# Design review: a nanobody against a Rhizobium GIY-YIG nuclease family protein

This site on a GIY-YIG nuclease family protein from Rhizobium posed a problem of mixed chemistry. Valine, isoleucine and tryptophan side chains lay among acidic and basic ones, many on loops, so a binder had to cover nonpolar surface without leaving nearby charges buried and unpaired.

Target sequence: MTDSPIPGVYSIVCKPTGDKWVGSSDDIIQALRDHFTCLADGVHVWHFQRLYDLHSPSAFECYVIAETEDEKQRLDAEQHFLDTGKFSLNIDRNARKLEPRPKGLPLHRPTNINPRKIEIA

Starting nanobody: EVQLVESGGGLVQPGGSLRLSCAASGYTLSGYYVGWYRQAPGKGREFVAAIDPRGRTEYADSVKGRFTISRDNSKNTVYLQMNSLRAEDTAVYYCAALNLRRPGLPYWGQGTQVTVSS

Backbone model:
Amino acid sequence: MTDSPIPGVYSIVCKPTGDKWVGSSDDIIQALRDHFTCLADGVHVWHFQRLYDLHSPSAFECYVIAETEDEKQRLDAEQHFLDTGKFSLNIDRNARKLEPRPKGLPLHRPTNINPRKIEIA
Amino acid sequence: EVQLVESGGGLVQPGGSLRLSCAASGYTLSGYYVGWYRQAPGKGREFVAAIDPRGRTEYADSVKGRFTISRDNSKNTVYLQMNSLRAEDTAVYYCAALNLRRPGLPYWGQGTQVTVSS
Repeated sequence: MTDSPIPGVYSIVCKPTGDKWVGSSDDIIQALRDHFTCLADGVHVWHFQRLYDLHSPSAFECYVIAETEDEKQRLDAEQHFLDTGKFSLNIDRNARKLEPRPKGLPLHRPTNINPRKIEIA
Repeated sequence: EVQLVESGGGLVQPGGSLRLSCAASGYTLSGYYVGWYRQAPGKGREFVAAIDPRGRTEYADSVKGRFTISRDNSKNTVYLQMNSLRAEDTAVYYCAALNLRRPGLPYWGQGTQVTVSS
């Protein structure tokens, strides 16, 4: 079975509390698997890890928020959600942390927002 | 080759102090979330402290006020200063470095033993 990666923006939501994480990746499925591998090992960021330990894996739902192969669009959309949403699990609030964000440039408002729930094996 | 190496463990009396180091080679640690974890015999691994790339810190309740985590990016090293040590702090201490963009495979050290005993 061959699956193409899904590049885009994703979220992870702790349903009982509403705490959530936003990220972007050129392969959303692998990024989500990486998150849950890290949580199972007990070594994710402390707040996220504590919620995982308290509520079990089944309390978390994953969503593809937007799909795009364009890296600039993904990073801009992630930054928009970090700036405007309540993503309490994220601790790094700069999506381009390895590059300076240009001052004065408006961030692209995301398009193609059609969240869909996905399951991670 | 990419490595994390813990050092600074040892035998110390109750009330004493130790400073643990977690030094990275083969990559720059400054962009990583770095955590210290410990495992005592017969117990599961437990979170101790963490520091993010911006220097914000988190601590387990059992160590707040006694332990301080810090980073020195010029030395590619994260430190855990442990003061007022107690017998229950006896454990192997591990550091782990987590890339917040790709969190699935943290880098781990091999651990350093801390023993608090009269």

Every structure and outcome here was computed, with each verdict resting on a predicted interface and no laboratory measurement. Each round mutated the template, meaning the best design so far. Numbering is sequential along each chain and follows no antibody scheme.

## 1. Y33L

In the binder's CDR1, Y33 rested against target V45 and I91 and hydrogen-bonded to the W46 backbone. Y33L underperformed in silico. Leucine touched target V45 and W46 in a shifted pose, probably because it lacked tyrosine's reach and hydroxyl.

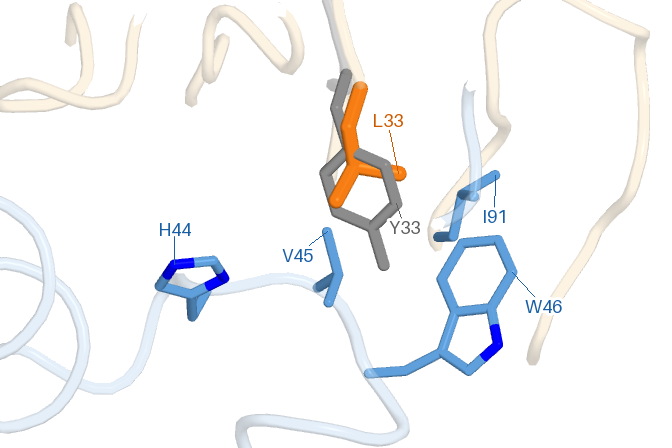
Y33L near target V45, W46 and I91, with the old side chain gray, the new one orange and target residues blue. These views use one predicted model apiece and draw its polar contacts as dashes; a bond that most other predictions lack is treated as absent in the text.

## 2. L98F and G104N

In CDR3, L98 contacted target H44, while G104 grazed D34 and C38. The predicted effect of L98F with G104N was negative. F98 spread across target V43, H44 and V45, and N104 met D34 and H35, but binder R45 lost its hydrogen bond to the target D41 backbone. Neither mutation could be blamed alone.

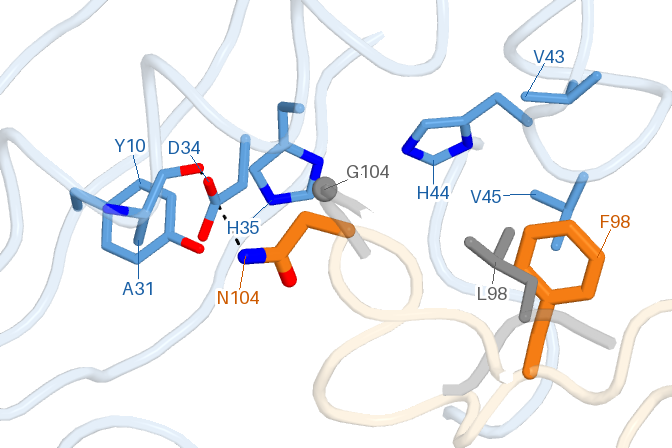
L98F and G104N with target D34, H35, V43, H44 and V45.

## 3. D52G and R101K

D52G changed a CDR2 residue lying against target I91. R101K changed a CDR3 residue that hydrogen-bonded to target S24, formed a salt bridge with E78 and touched K97. The pair outperformed the template in silico and was carried forward.

K101 kept the S24 and E78 interactions. G52 hardly reached I91, and binder L100 lost its packing there, but binder P53, R54 and R56 gained contacts with target D92, N94 and I91, respectively. Glycine may have let CDR2 settle closer, though neither mutation was tested alone.

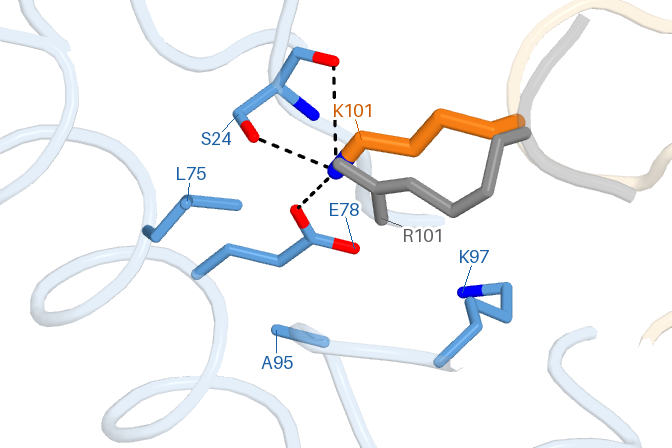
R101K with target S24, E78 and K97.

## 4. P106Y

P106 in CDR3 leaned on target V43. P106Y was expected to help and entered the template. Tyrosine kept V43, reached target C38 and hydrogen-bonded to D41, which also gained a bond from binder W108. Combining a broad ring with a donor for the carboxylate apparently outweighed some packing lost elsewhere.

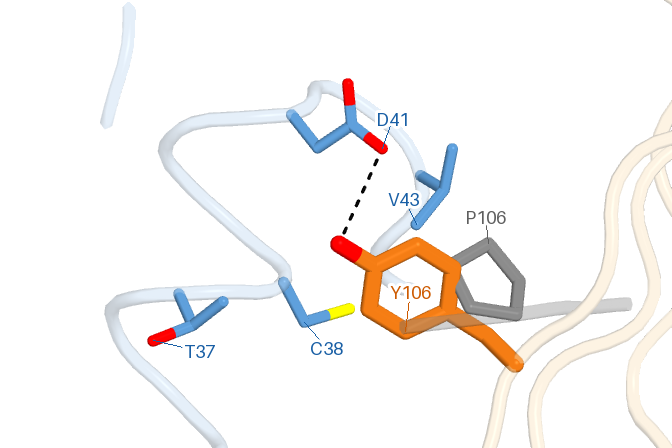
P106Y beside target T37, C38, D41 and V43.

## 5. Y33T

Y33T replaced the binder tyrosine that spanned target V45, I91 and the W46 backbone. The predicted effect was strongly negative. The variant could not be placed reliably, so its contacts were unknown. Threonine has a hydroxyl but was probably too short to deliver it.

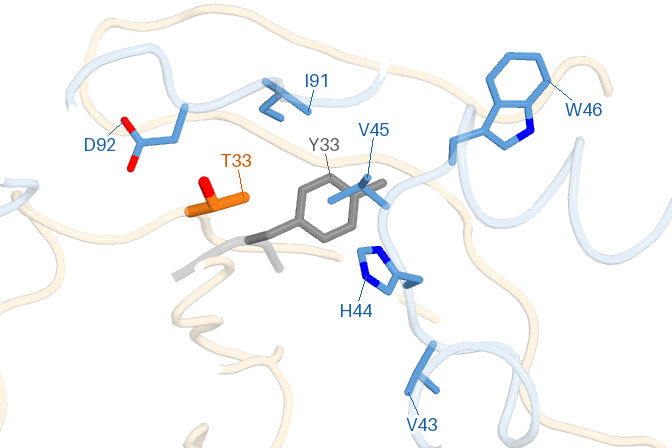
Y33T with target V45, W46 and I91.

## 6. L98W

Binder L98 now sat against target C38 and H44. L98W underperformed by a wide margin in silico. Tryptophan kept both contacts, added target V45 and hydrogen-bonded to the V43 backbone, so the contacts did not explain the drop. Together with round 2, this suggested a poor fit for aromatic bulk.

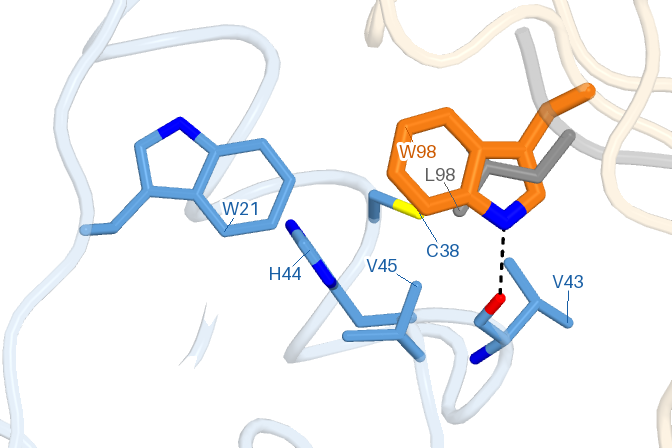
L98W among target C38, V43, H44 and V45.

## 7. L100F

In CDR3, L100 only brushed target W21, V45, I91 and D92. L100F was expected to hurt badly. The ring pressed more closely on W21, I91 and D92, which left the result without a clear cause. Crowding, or shielding D92 from water, was possible.

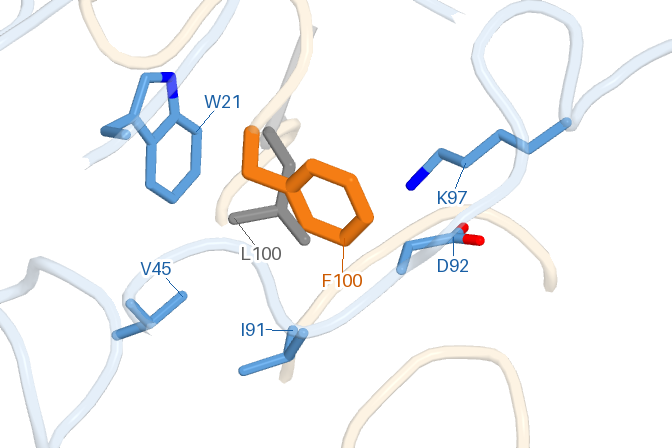
L100F against target W21, I91 and D92.

## 8. R102N

R102 in CDR3 had no lasting contact with the target. R102N had a positive predicted effect and joined the template. Asparagine merely skimmed target D34, too little to account for the gain. An influence on loop shape was one possibility.

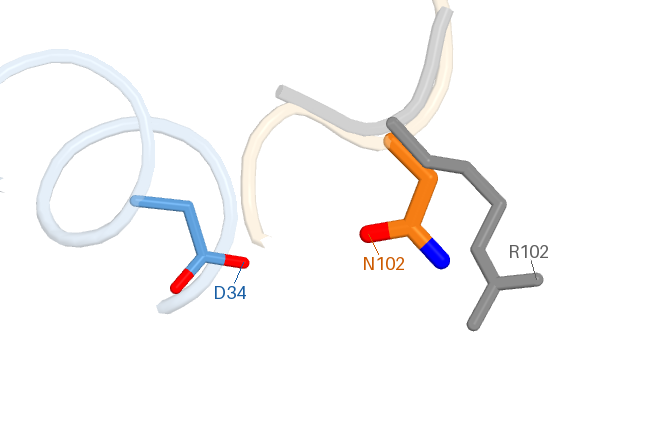
R102N near target D34.

## 9. G31R and G104P

G31R altered a CDR1 glycine that by now had no persistent partner, and G104P altered the CDR3 glycine grazing target D34. Together they underperformed severely in silico, leaving no trustworthy pose. Either loop may have needed glycine's small size or backbone freedom.

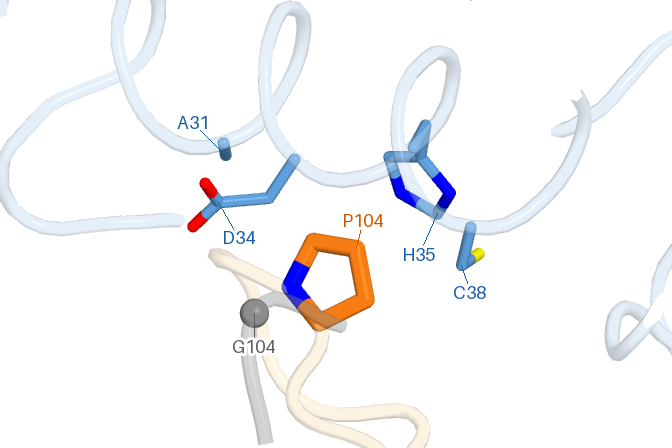
G104P laid onto the earlier design's pose, near target A31, D34, H35 and C38.

## 10. R56L

R56 in CDR2 lay along target I91. R56L made no appreciable difference to the prediction, and the template stayed. Leucine touched I91 only lightly, and binder P53 lost contact with target D92, suggesting that neither contact was decisive.

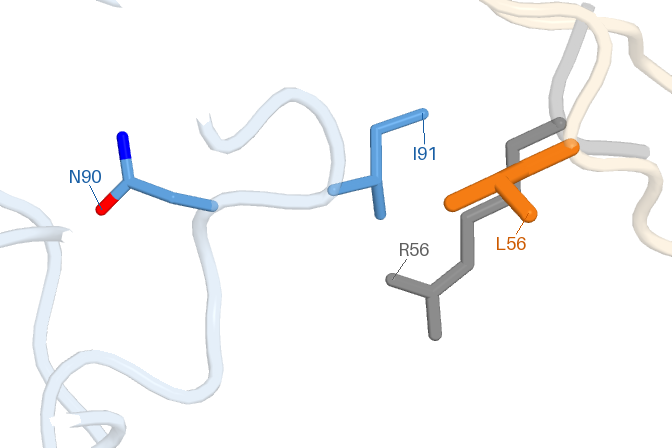
R56L beside target N90 and I91.

## 11. E58F

E58 in CDR2 hydrogen-bonded to the backbone of target W46. For E58F, the predicted effect was sharply negative. No dependable pose emerged. A phenyl ring cannot replace a carboxylate as a backbone partner, which plausibly contributed.

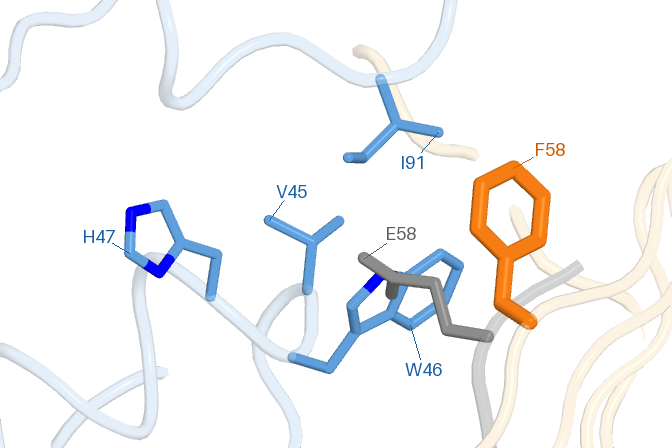
E58F with target V45, W46, H47 and I91.

## 12. Y33I and R56E

Binder Y33 and R56 both touched target I91, with Y33 also engaging V45 and the W46 backbone. Combining Y33I and R56E was expected to hurt greatly. The complex could not be modelled with confidence. Earlier rounds pointed to the missing tyrosine, although the charge reversal might have added to the cost.

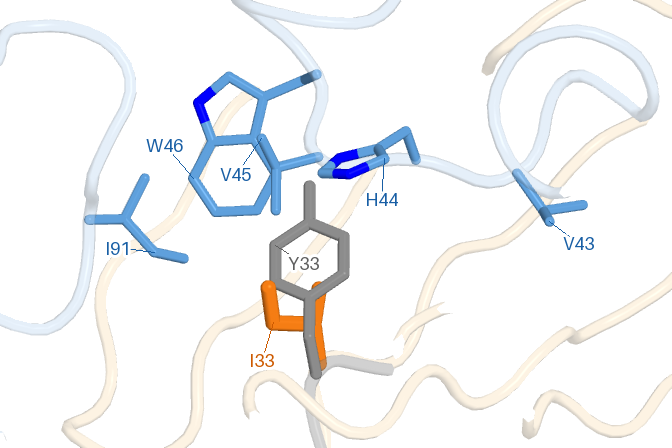
Y33I near target V45, W46 and I91.

## 13. Y33T and K101E

Y33T again removed the tyrosine facing target V45, W46 and I91, while K101E replaced the lysine paired with target E78. This variant heavily underperformed in silico, and its placement was uncertain. Glutamate might have repelled E78, but Y33T alone had already caused a large drop.

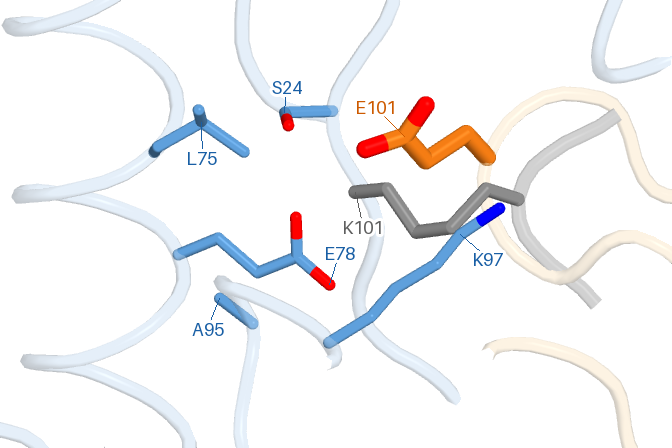
K101E with target S24, E78 and K97.

## 14. P103L

P103 in CDR3 rested on target D34 and H35. The predicted effect of P103L was neutral, and it was not adopted. Leucine covered the same residues, while binder L98 lost contact with target C38. Proline's rigidity therefore seemed dispensable against this helix.

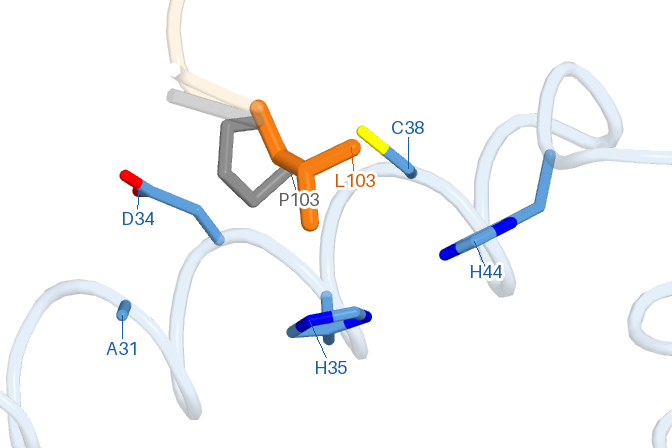
P103L against target D34, H35 and C38.

## 15. R56K and K101I

Binder R56 contacted target I91, and K101 formed the salt bridge to target E78. R56K with K101I was expected to hurt. K56 scarcely reached I91, I101 found no stable partner, and binder R54 lost its salt bridge to target D92. Since position 56 had tolerated leucine, losing the charge at 101 was the likelier cause, though it was not isolated.

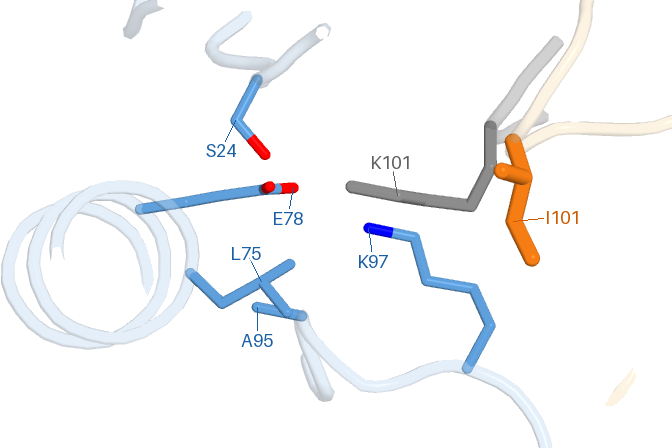
K101I near target S24, L75 and E78.

## 16. Y106F

Binder Y106 covered target T37, C38, D41 and V43 and hydrogen-bonded to D41. Y106F, which removed only the hydroxyl, underperformed in silico. Phenylalanine preserved the packing but lost the bond, implying that the hydroxyl contributed in its own right.

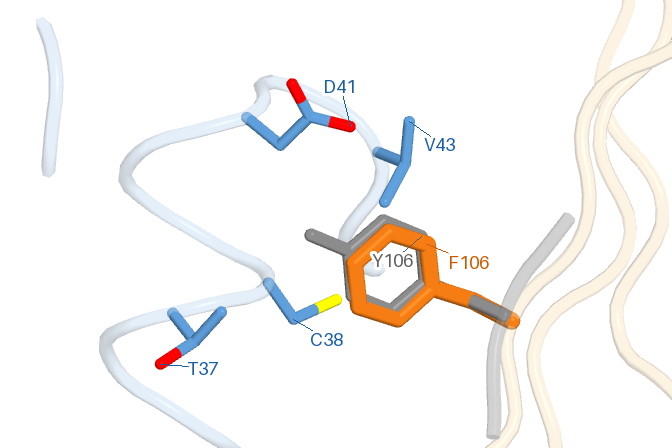
Y106F with target T37, C38, D41 and V43.

## The resulting design and what the target favored

The best design was the template from round 8, carrying D52G, R101K, R102N and P106Y. It far outperformed the starting nanobody in silico, and its interface was predicted with confidence.

Final sequence: EVQLVESGGGLVQPGGSLRLSCAASGYTLSGYYVGWYRQAPGKGREFVAAIGPRGRTEYADSVKGRFTISRDNSKNTVYLQMNSLRAEDTAVYYCAALNLKNPGLYYWGQGTQVTVSS

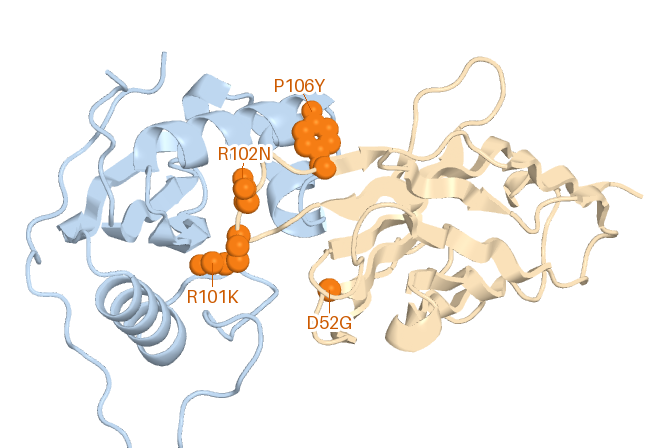
The final complex, with the target pale blue, the binder pale orange and side chains that differ from the start as orange spheres.

The predictions favored a binder that met the target's D41 to W46 stretch with both packing and hydrogen bonds. That meant tyrosine at binder position 33 for target V45, I91 and the W46 backbone, tyrosine at 106 for target V43 and D41, and glutamate over phenylalanine at 58. Binder framework residues R45, F47 and W108 supported this patch but were never varied.

On less direct evidence, the predictions also favored a positive charge at binder position 101, facing target E78, and glycine at 52, with binder R54 reaching target D92. Asparagine was preferred to arginine at 102, while 56 and 103 tolerated leucine.

The changes to avoid were smaller side chains at binder position 33, loss of the hydroxyl at 106, the G31R and G104P pair, and aromatic rings in place of leucine at 98 or 100, where added contact came with poorer predictions.